User: The target is a MarR family DNA-binding transcriptional regulator from Bacillota.

Target sequence: MPSSRKGASRKDEEKLTEHNTCDFENEFTMLQCKLVAEHNRFNVEGITSAQYNILDLLATNGAKTTRELADSIHTTLSAISKLTKKLIDKNMITQTRDTHDRRYMYHEITEQGHAFLQKAAISRHGIMNRIRDGLSDDELRQFANLCGKINQSLTGNME

Starting minibinder: MSEEEKALRQLKAPTVVMLQLFNAADDFLEDNDPTEDELIEFVAAEVPKLSKENGASDRQAEIMSEVFMGEIDYVYGQWLARKAAKQQ

All structures and effects on binding here come from a model, with nothing measured in an assay.

What do L11I, M18K and M64A do to the starting design, our first reference?

Reply: Predicted affinity is far lower. In the reference, Leu11 and Met18 of binder helix 1 touch target Phe28, Cys33 and Val36, while Met64 of helix 3 also meets Cys33. The variant has no reliable pose. Placing charged lysine against a nonpolar patch may be costly, though the edits cannot be separated.

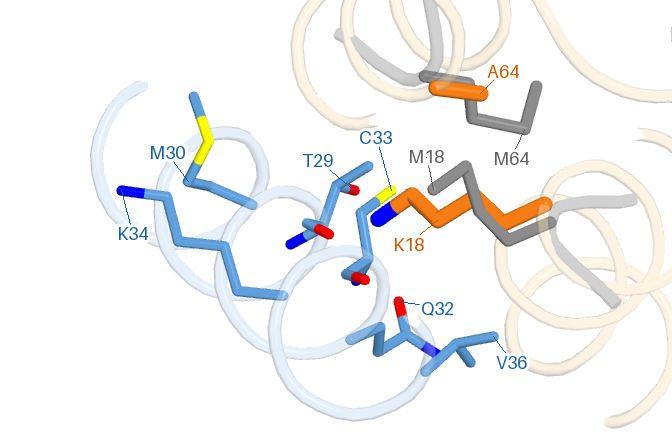
M18K and M64A overlaid on the earlier pose near target Cys33 and Val36, with old side chains gray, new ones orange and target residues blue. Each close-up shows one of several predicted models, with close polar atoms joined by dashes; the text counts only contacts that most of the models share.

User: What about M18F, R59Y and M64G?

Reply: They lower predicted affinity. Phe18 retains target Cys33 and Val36, and Tyr59 in helix 3 hydrogen-bonds to target Asn26, but Gly64 hardly reaches Cys33. Glycine may weaken the helix, or the rigid ring may fit less well than methionine.

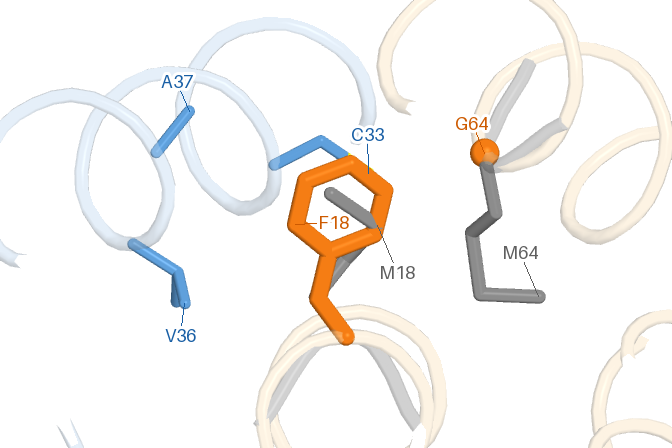
M18F and M64G beside target Cys33, Val36 and Ala37.

User: And I63H, Y74W and V75Y, all in helix 3?

Reply: Predicted affinity is lower. His63 keeps isoleucine's contacts with target Asn26, Thr29 and Met30 and adds a hydrogen bond to Asn26. Trp74 still lies against target Arg41, and position 75 only grazes target Asn40. The contacts leave the drop unexplained.

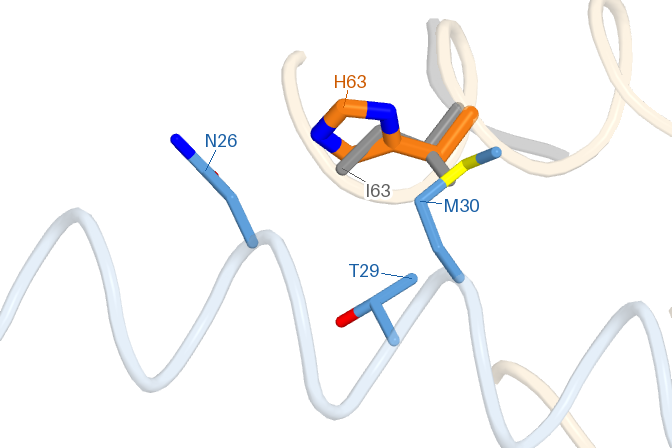
I63H with target Asn26, Thr29 and Met30.

User: How does L19F fare alone?

Reply: Predicted affinity is essentially unchanged. The helix 1 leucine touches target Val36, and the larger ring also reaches His39, but the edit is not kept.

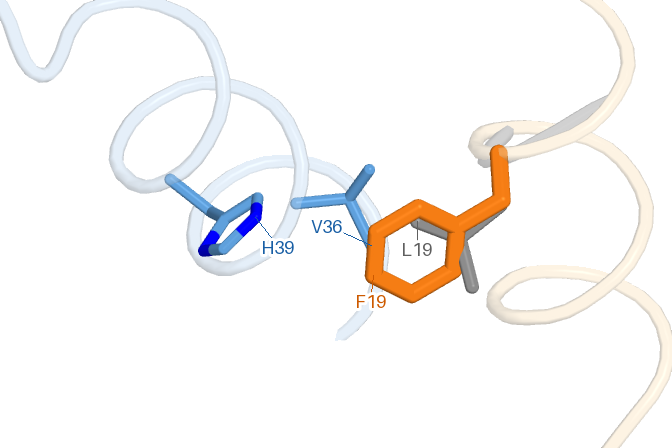
L19F with target Val36 and His39.

User: What happens with I63V?

Reply: It leaves predicted affinity about level and is set aside. The shorter valine loses target Asn26 but holds Thr29 and Met30, suggesting that the Asn26 contact is dispensable.

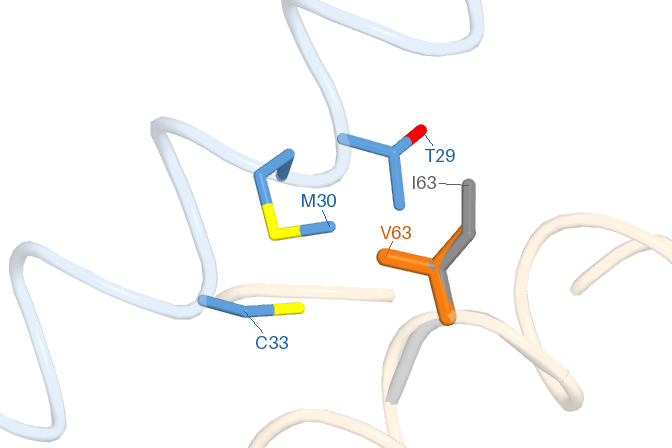
I63V near target Thr29, Met30 and Cys33.

User: Next come F22Q, M64A and E71K.

Reply: Predicted affinity hardly moves, so the reference stays. Gln22 in helix 1 keeps target Asn40 but loses Val36 and Ala37, and Ala64 only brushes Cys33. Lys71 in helix 3 gives up glutamate's packing on target Ala37 and its salt bridge to Arg41. A new bridge from binder Glu30 to target Lys86 may offset these losses.

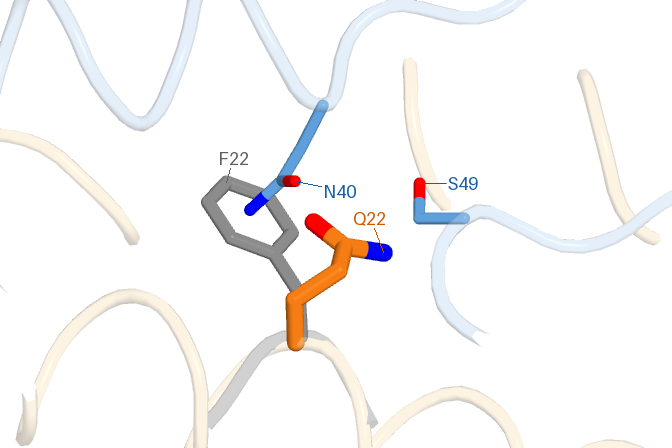
F22Q near target Asn40 and Ser49.

User: And F22Y?

Reply: There is no clear change in predicted affinity, and Phe22 stays. Tyrosine covers the same target residues, Val36, Ala37 and Asn40, with no new bond from its hydroxyl.

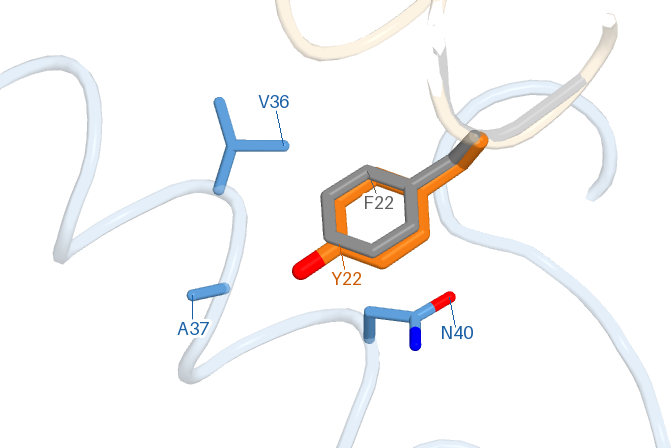
F22Y against target Val36, Ala37 and Asn40.

User: What does N23I do?

Reply: Predicted affinity is higher, making this the new reference. Asn23 in helix 1 has no stable partner, whereas isoleucine nestles against target Ala50 and Thr75. Binder Gln20 also gains contact with target His74. A branched hydrocarbon probably suits these small, methyl-bearing neighbours better than a polar amide does.

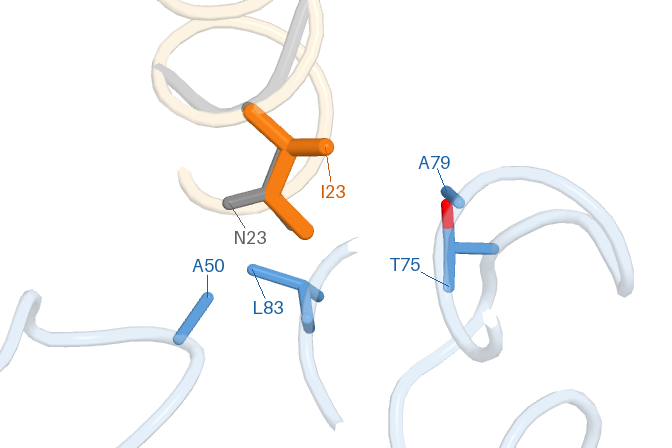
N23I among target Ala50, Thr75, Ala79 and Leu83.

User: What about L19F on this reference?

Reply: Predicted affinity stays about the same, so Leu19 remains. The ring again adds target His39 to Val36, while binder Leu11 loses contact with target Phe28.

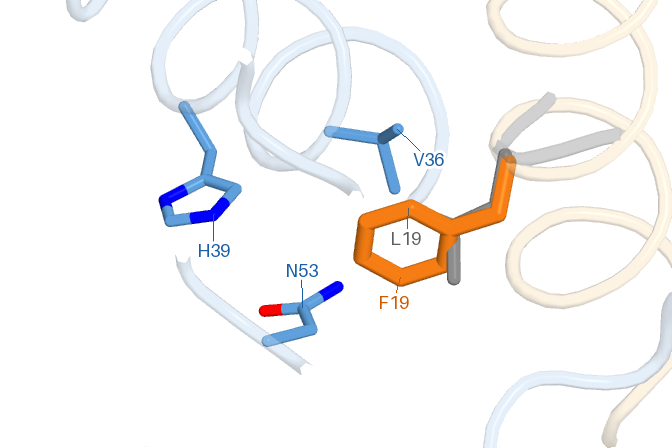
L19F near target Val36, His39 and Asn53.

User: How about Q60N?

Reply: It makes little difference to predicted affinity and is not adopted. Both amides in helix 3 rest on target Thr29, and asparagine adds a hydrogen bond. Such a bond may gain little because it replaces bonds to water.

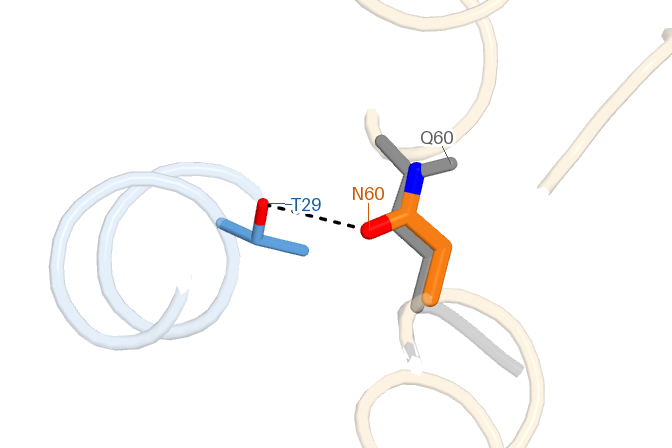
Q60N beside target Thr29.

User: What follows from L11H, K12I and E30D, in helix 1?

Reply: The result is lower predicted affinity. His11 preserves the backbone hydrogen bond to target Gln32 but loses leucine's packing on Phe28. Position 12 trades a faint contact with target Gln32 for one with His74, and Asp30 forms a salt bridge to target Lys86. Replacing nonpolar Leu11 may be the cost, though it is not isolated.

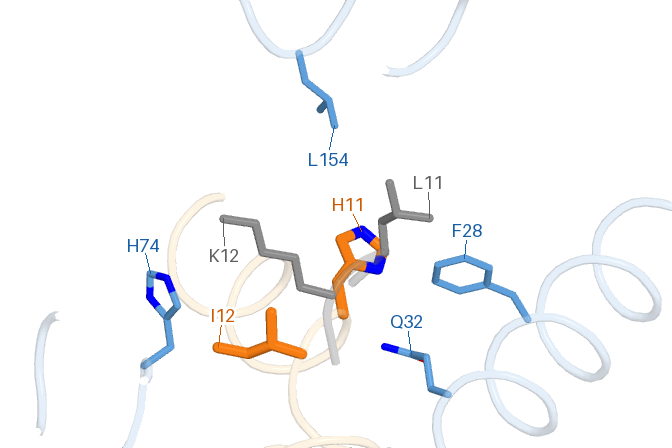
L11H and K12I near target Phe28, Gln32, His74 and Leu154.

User: And M18L, L19Y and I63N?

Reply: Predicted affinity comes out lower. Leu18 still touches target Cys33 and Val36, and Tyr19 and now binder Thr15 touch Val36. Asn63 keeps target Thr29 and Met30 and swaps packing on Asn26 for a hydrogen bond. A polar group may sit poorly beside Met30, but either other edit could be responsible.

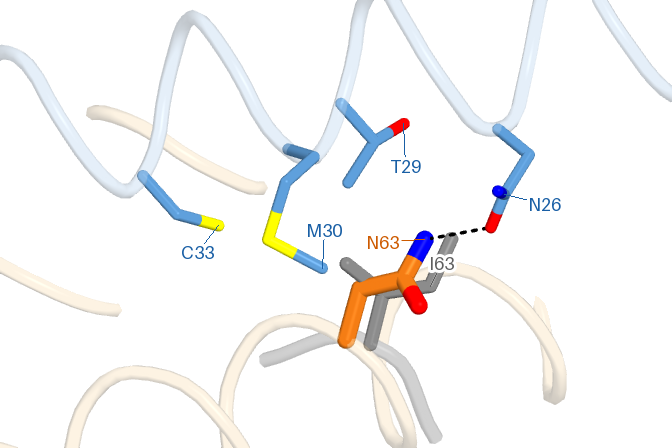
I63N with target Asn26, Thr29, Met30 and Cys33.

User: What do L19F, D27L and E30D do together?

Reply: They give higher predicted affinity and become the reference. Asp27 in helix 1 scarcely meets the target, whereas leucine packs against its Ala79, Lys82 and Leu83. Phe19 reaches target His39, Asp30 pairs with target Lys86, and binder Arg82 gains target Gly46. Since L19F alone is neutral, leucine covering a largely nonpolar patch is a plausible source, though Asp30 may contribute.

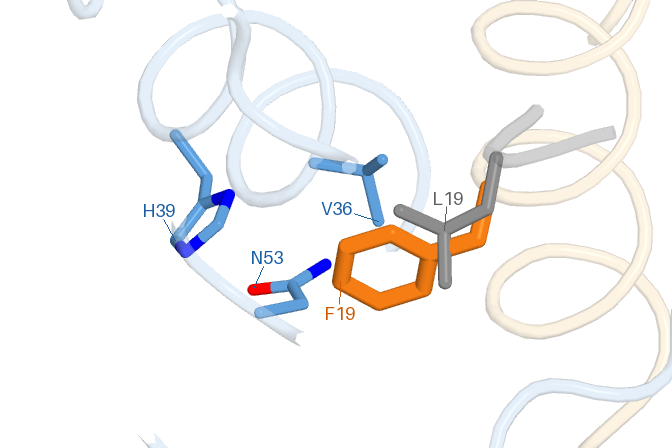
L19F beside target Val36, His39 and Asn53.

User: What about Q10R, D26E and A81E?

Reply: Predicted affinity is higher, and all three enter the reference. Asp26 in helix 1 just brushes target Thr48. The longer glutamate packs against it, hydrogen-bonds to Thr48 and Gln51, and forms a salt bridge with Lys86. Binder Ile23 loses target Ala50, and Arg59 loses a hydrogen bond to target Asn26. Positions 10 and 81 have no lasting target contact before or after, so glutamate's reach is the likeliest explanation, although not isolated.

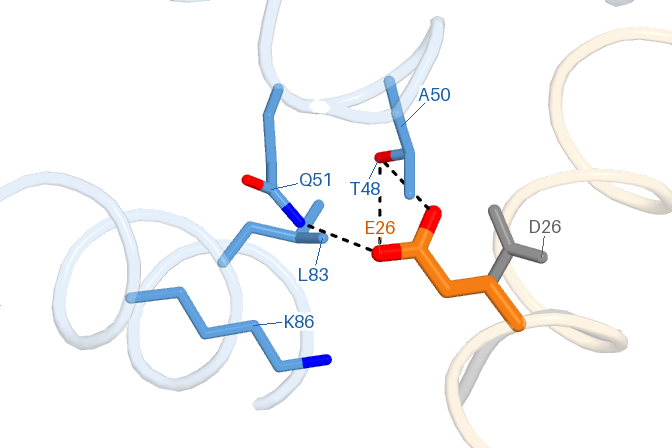
D26E among target Thr48, Ala50, Gln51, Leu83 and Lys86.

User: How do F19N, R59K and I63A fare?

Reply: Predicted affinity holds roughly steady, and the reference stands. Asn19 loses target His39, Lys59 loosens from Asn26, and Ala63 only skims Thr29, Met30 and Cys33. Binder Thr15 trades its bond to target Gln32 for packing on Val36, and Tyr74 bonds to the backbone of target Arg41. Either the lost contacts matter little or these shifts compensate.

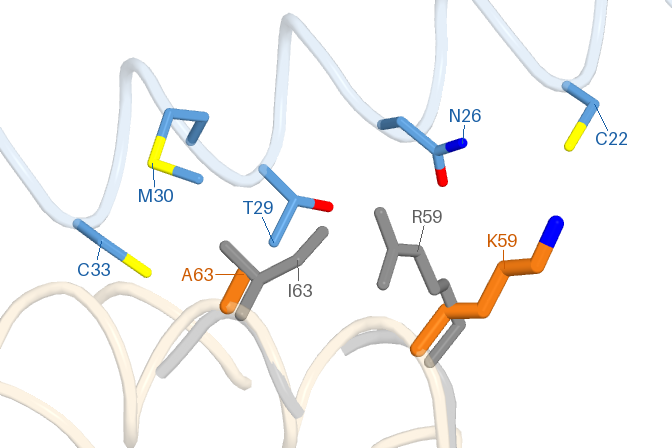
I63A and R59K near target Cys22, Asn26, Thr29, Met30 and Cys33.

User: Next are V16F, F22M and D31R, in helix 1.

Reply: Predicted affinity is much lower. Phe16, like valine, touches target His74. Met22 loses target Val36 and Ala37, and Arg31 forfeits aspartate's salt bridge to target Lys82. Binder Glu26 and Leu27 lose target Gln51 and Leu83 respectively, though Ile23 regains Ala50 and Tyr74 bonds to the Arg41 backbone. Gln22 sheds the same contacts as Met22 in a neutral step, so charge repulsion near Lys82 or crowding at position 16 seems more likely.

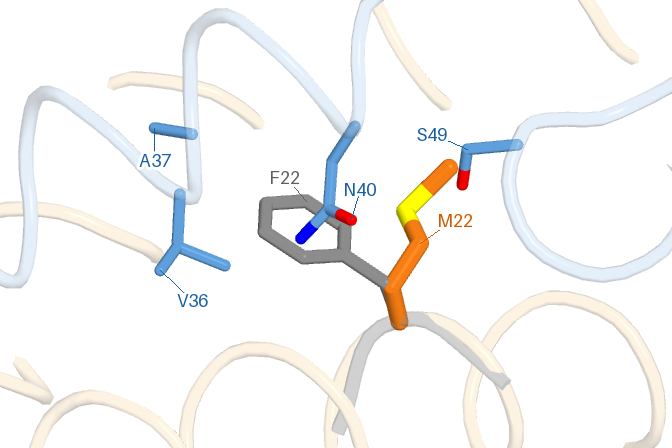
F22M near target Val36, Ala37, Asn40 and Ser49.

User: And R59K, Q60N and Q78H, in helix 3?

Reply: Predicted affinity is about the same, and none is retained. Lys59 still touches target Asn26, Asn60 exchanges packing on Thr29 for a hydrogen bond, and Ile23 regains target Ala50. His78 reproduces glutamine's packing and hydrogen bond with target Asn43. These polar sites seem to accept similar side chains.

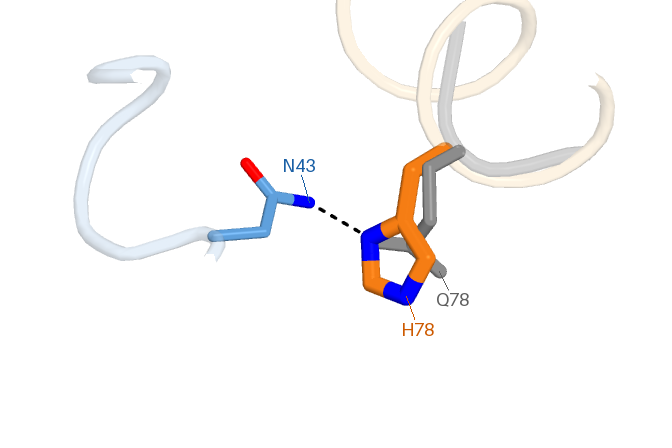
Q78H beside target Asn43.

User: What does E71I do?

Reply: It lowers predicted affinity. Isoleucine keeps target Ala37 but loses the salt bridge to Arg41, while binder Tyr74 bonds to that arginine's backbone. Lys71 also lacks the bridge in a neutral step on an earlier reference, so the bridge may not be the whole explanation. A branched, nonpolar side chain may suit this charged surrounding poorly.

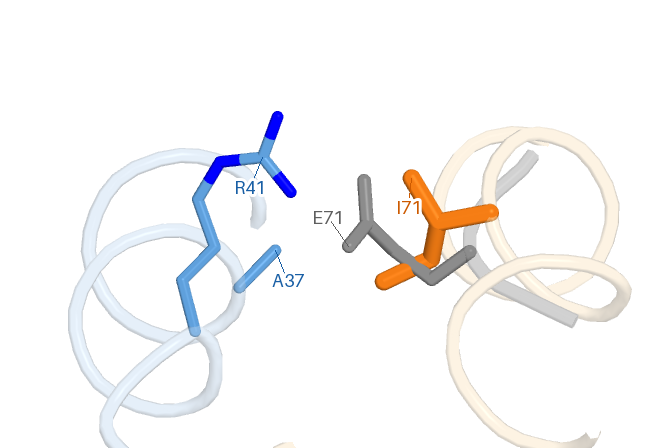
E71I with target Ala37 and Arg41.

User: Which design is best overall?

Reply: It is the reference carrying Q10R, L19F, N23I, D26E, D27L, E30D and A81E. Its predicted affinity is far higher than the starting design's, and its interface is modelled with confidence.

Final sequence: MSEEEKALRRLKAPTVVMFQLFIAAELFLDDNDPTEDELIEFVAAEVPKLSKENGASDRQAEIMSEVFMGEIDYVYGQWLERKAAKQQ

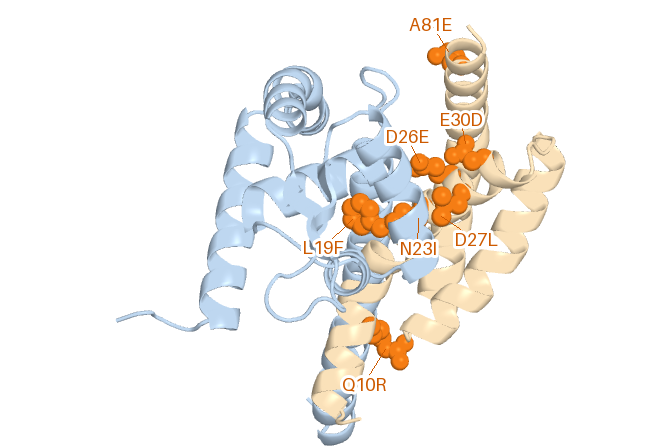
The whole final complex, with the target pale blue, the binder pale orange and side chains that differ from the start as orange spheres.

User: What does this target want from a binder?

Reply: The predictions favor nonpolar side chains from helices 1 and 3 along the target helix spanning Phe28 to Ala37, supplied here by Leu11, Pro14, Met18, Phe22, Ile63, Met64 and Val67. Positions 19, 22, 63 and 64 tolerate some substitutions, whereas every step changing Leu11 or Met18 lowers predicted affinity, always alongside other edits.

The gains come with extending helix 1's contacts. Isoleucine at 23, by target Thr75, is the only gain traced to a single edit. Combined edits also favor leucine at 27 against target Ala79 and Leu83, and glutamate at 26 reaching target Thr48, Gln51 and Lys86. Acidic Asp30, Asp31 and Glu71 complement target Lys86, Lys82 and Arg41.

The predictions argue against isoleucine at 71 and, less firmly, against lysine at 18, glycine at 64, histidine or asparagine at 63, phenylalanine at 16 and arginine at 31. An extra ring contact at 19 or hydrogen bond at 60 brings no predicted benefit by itself.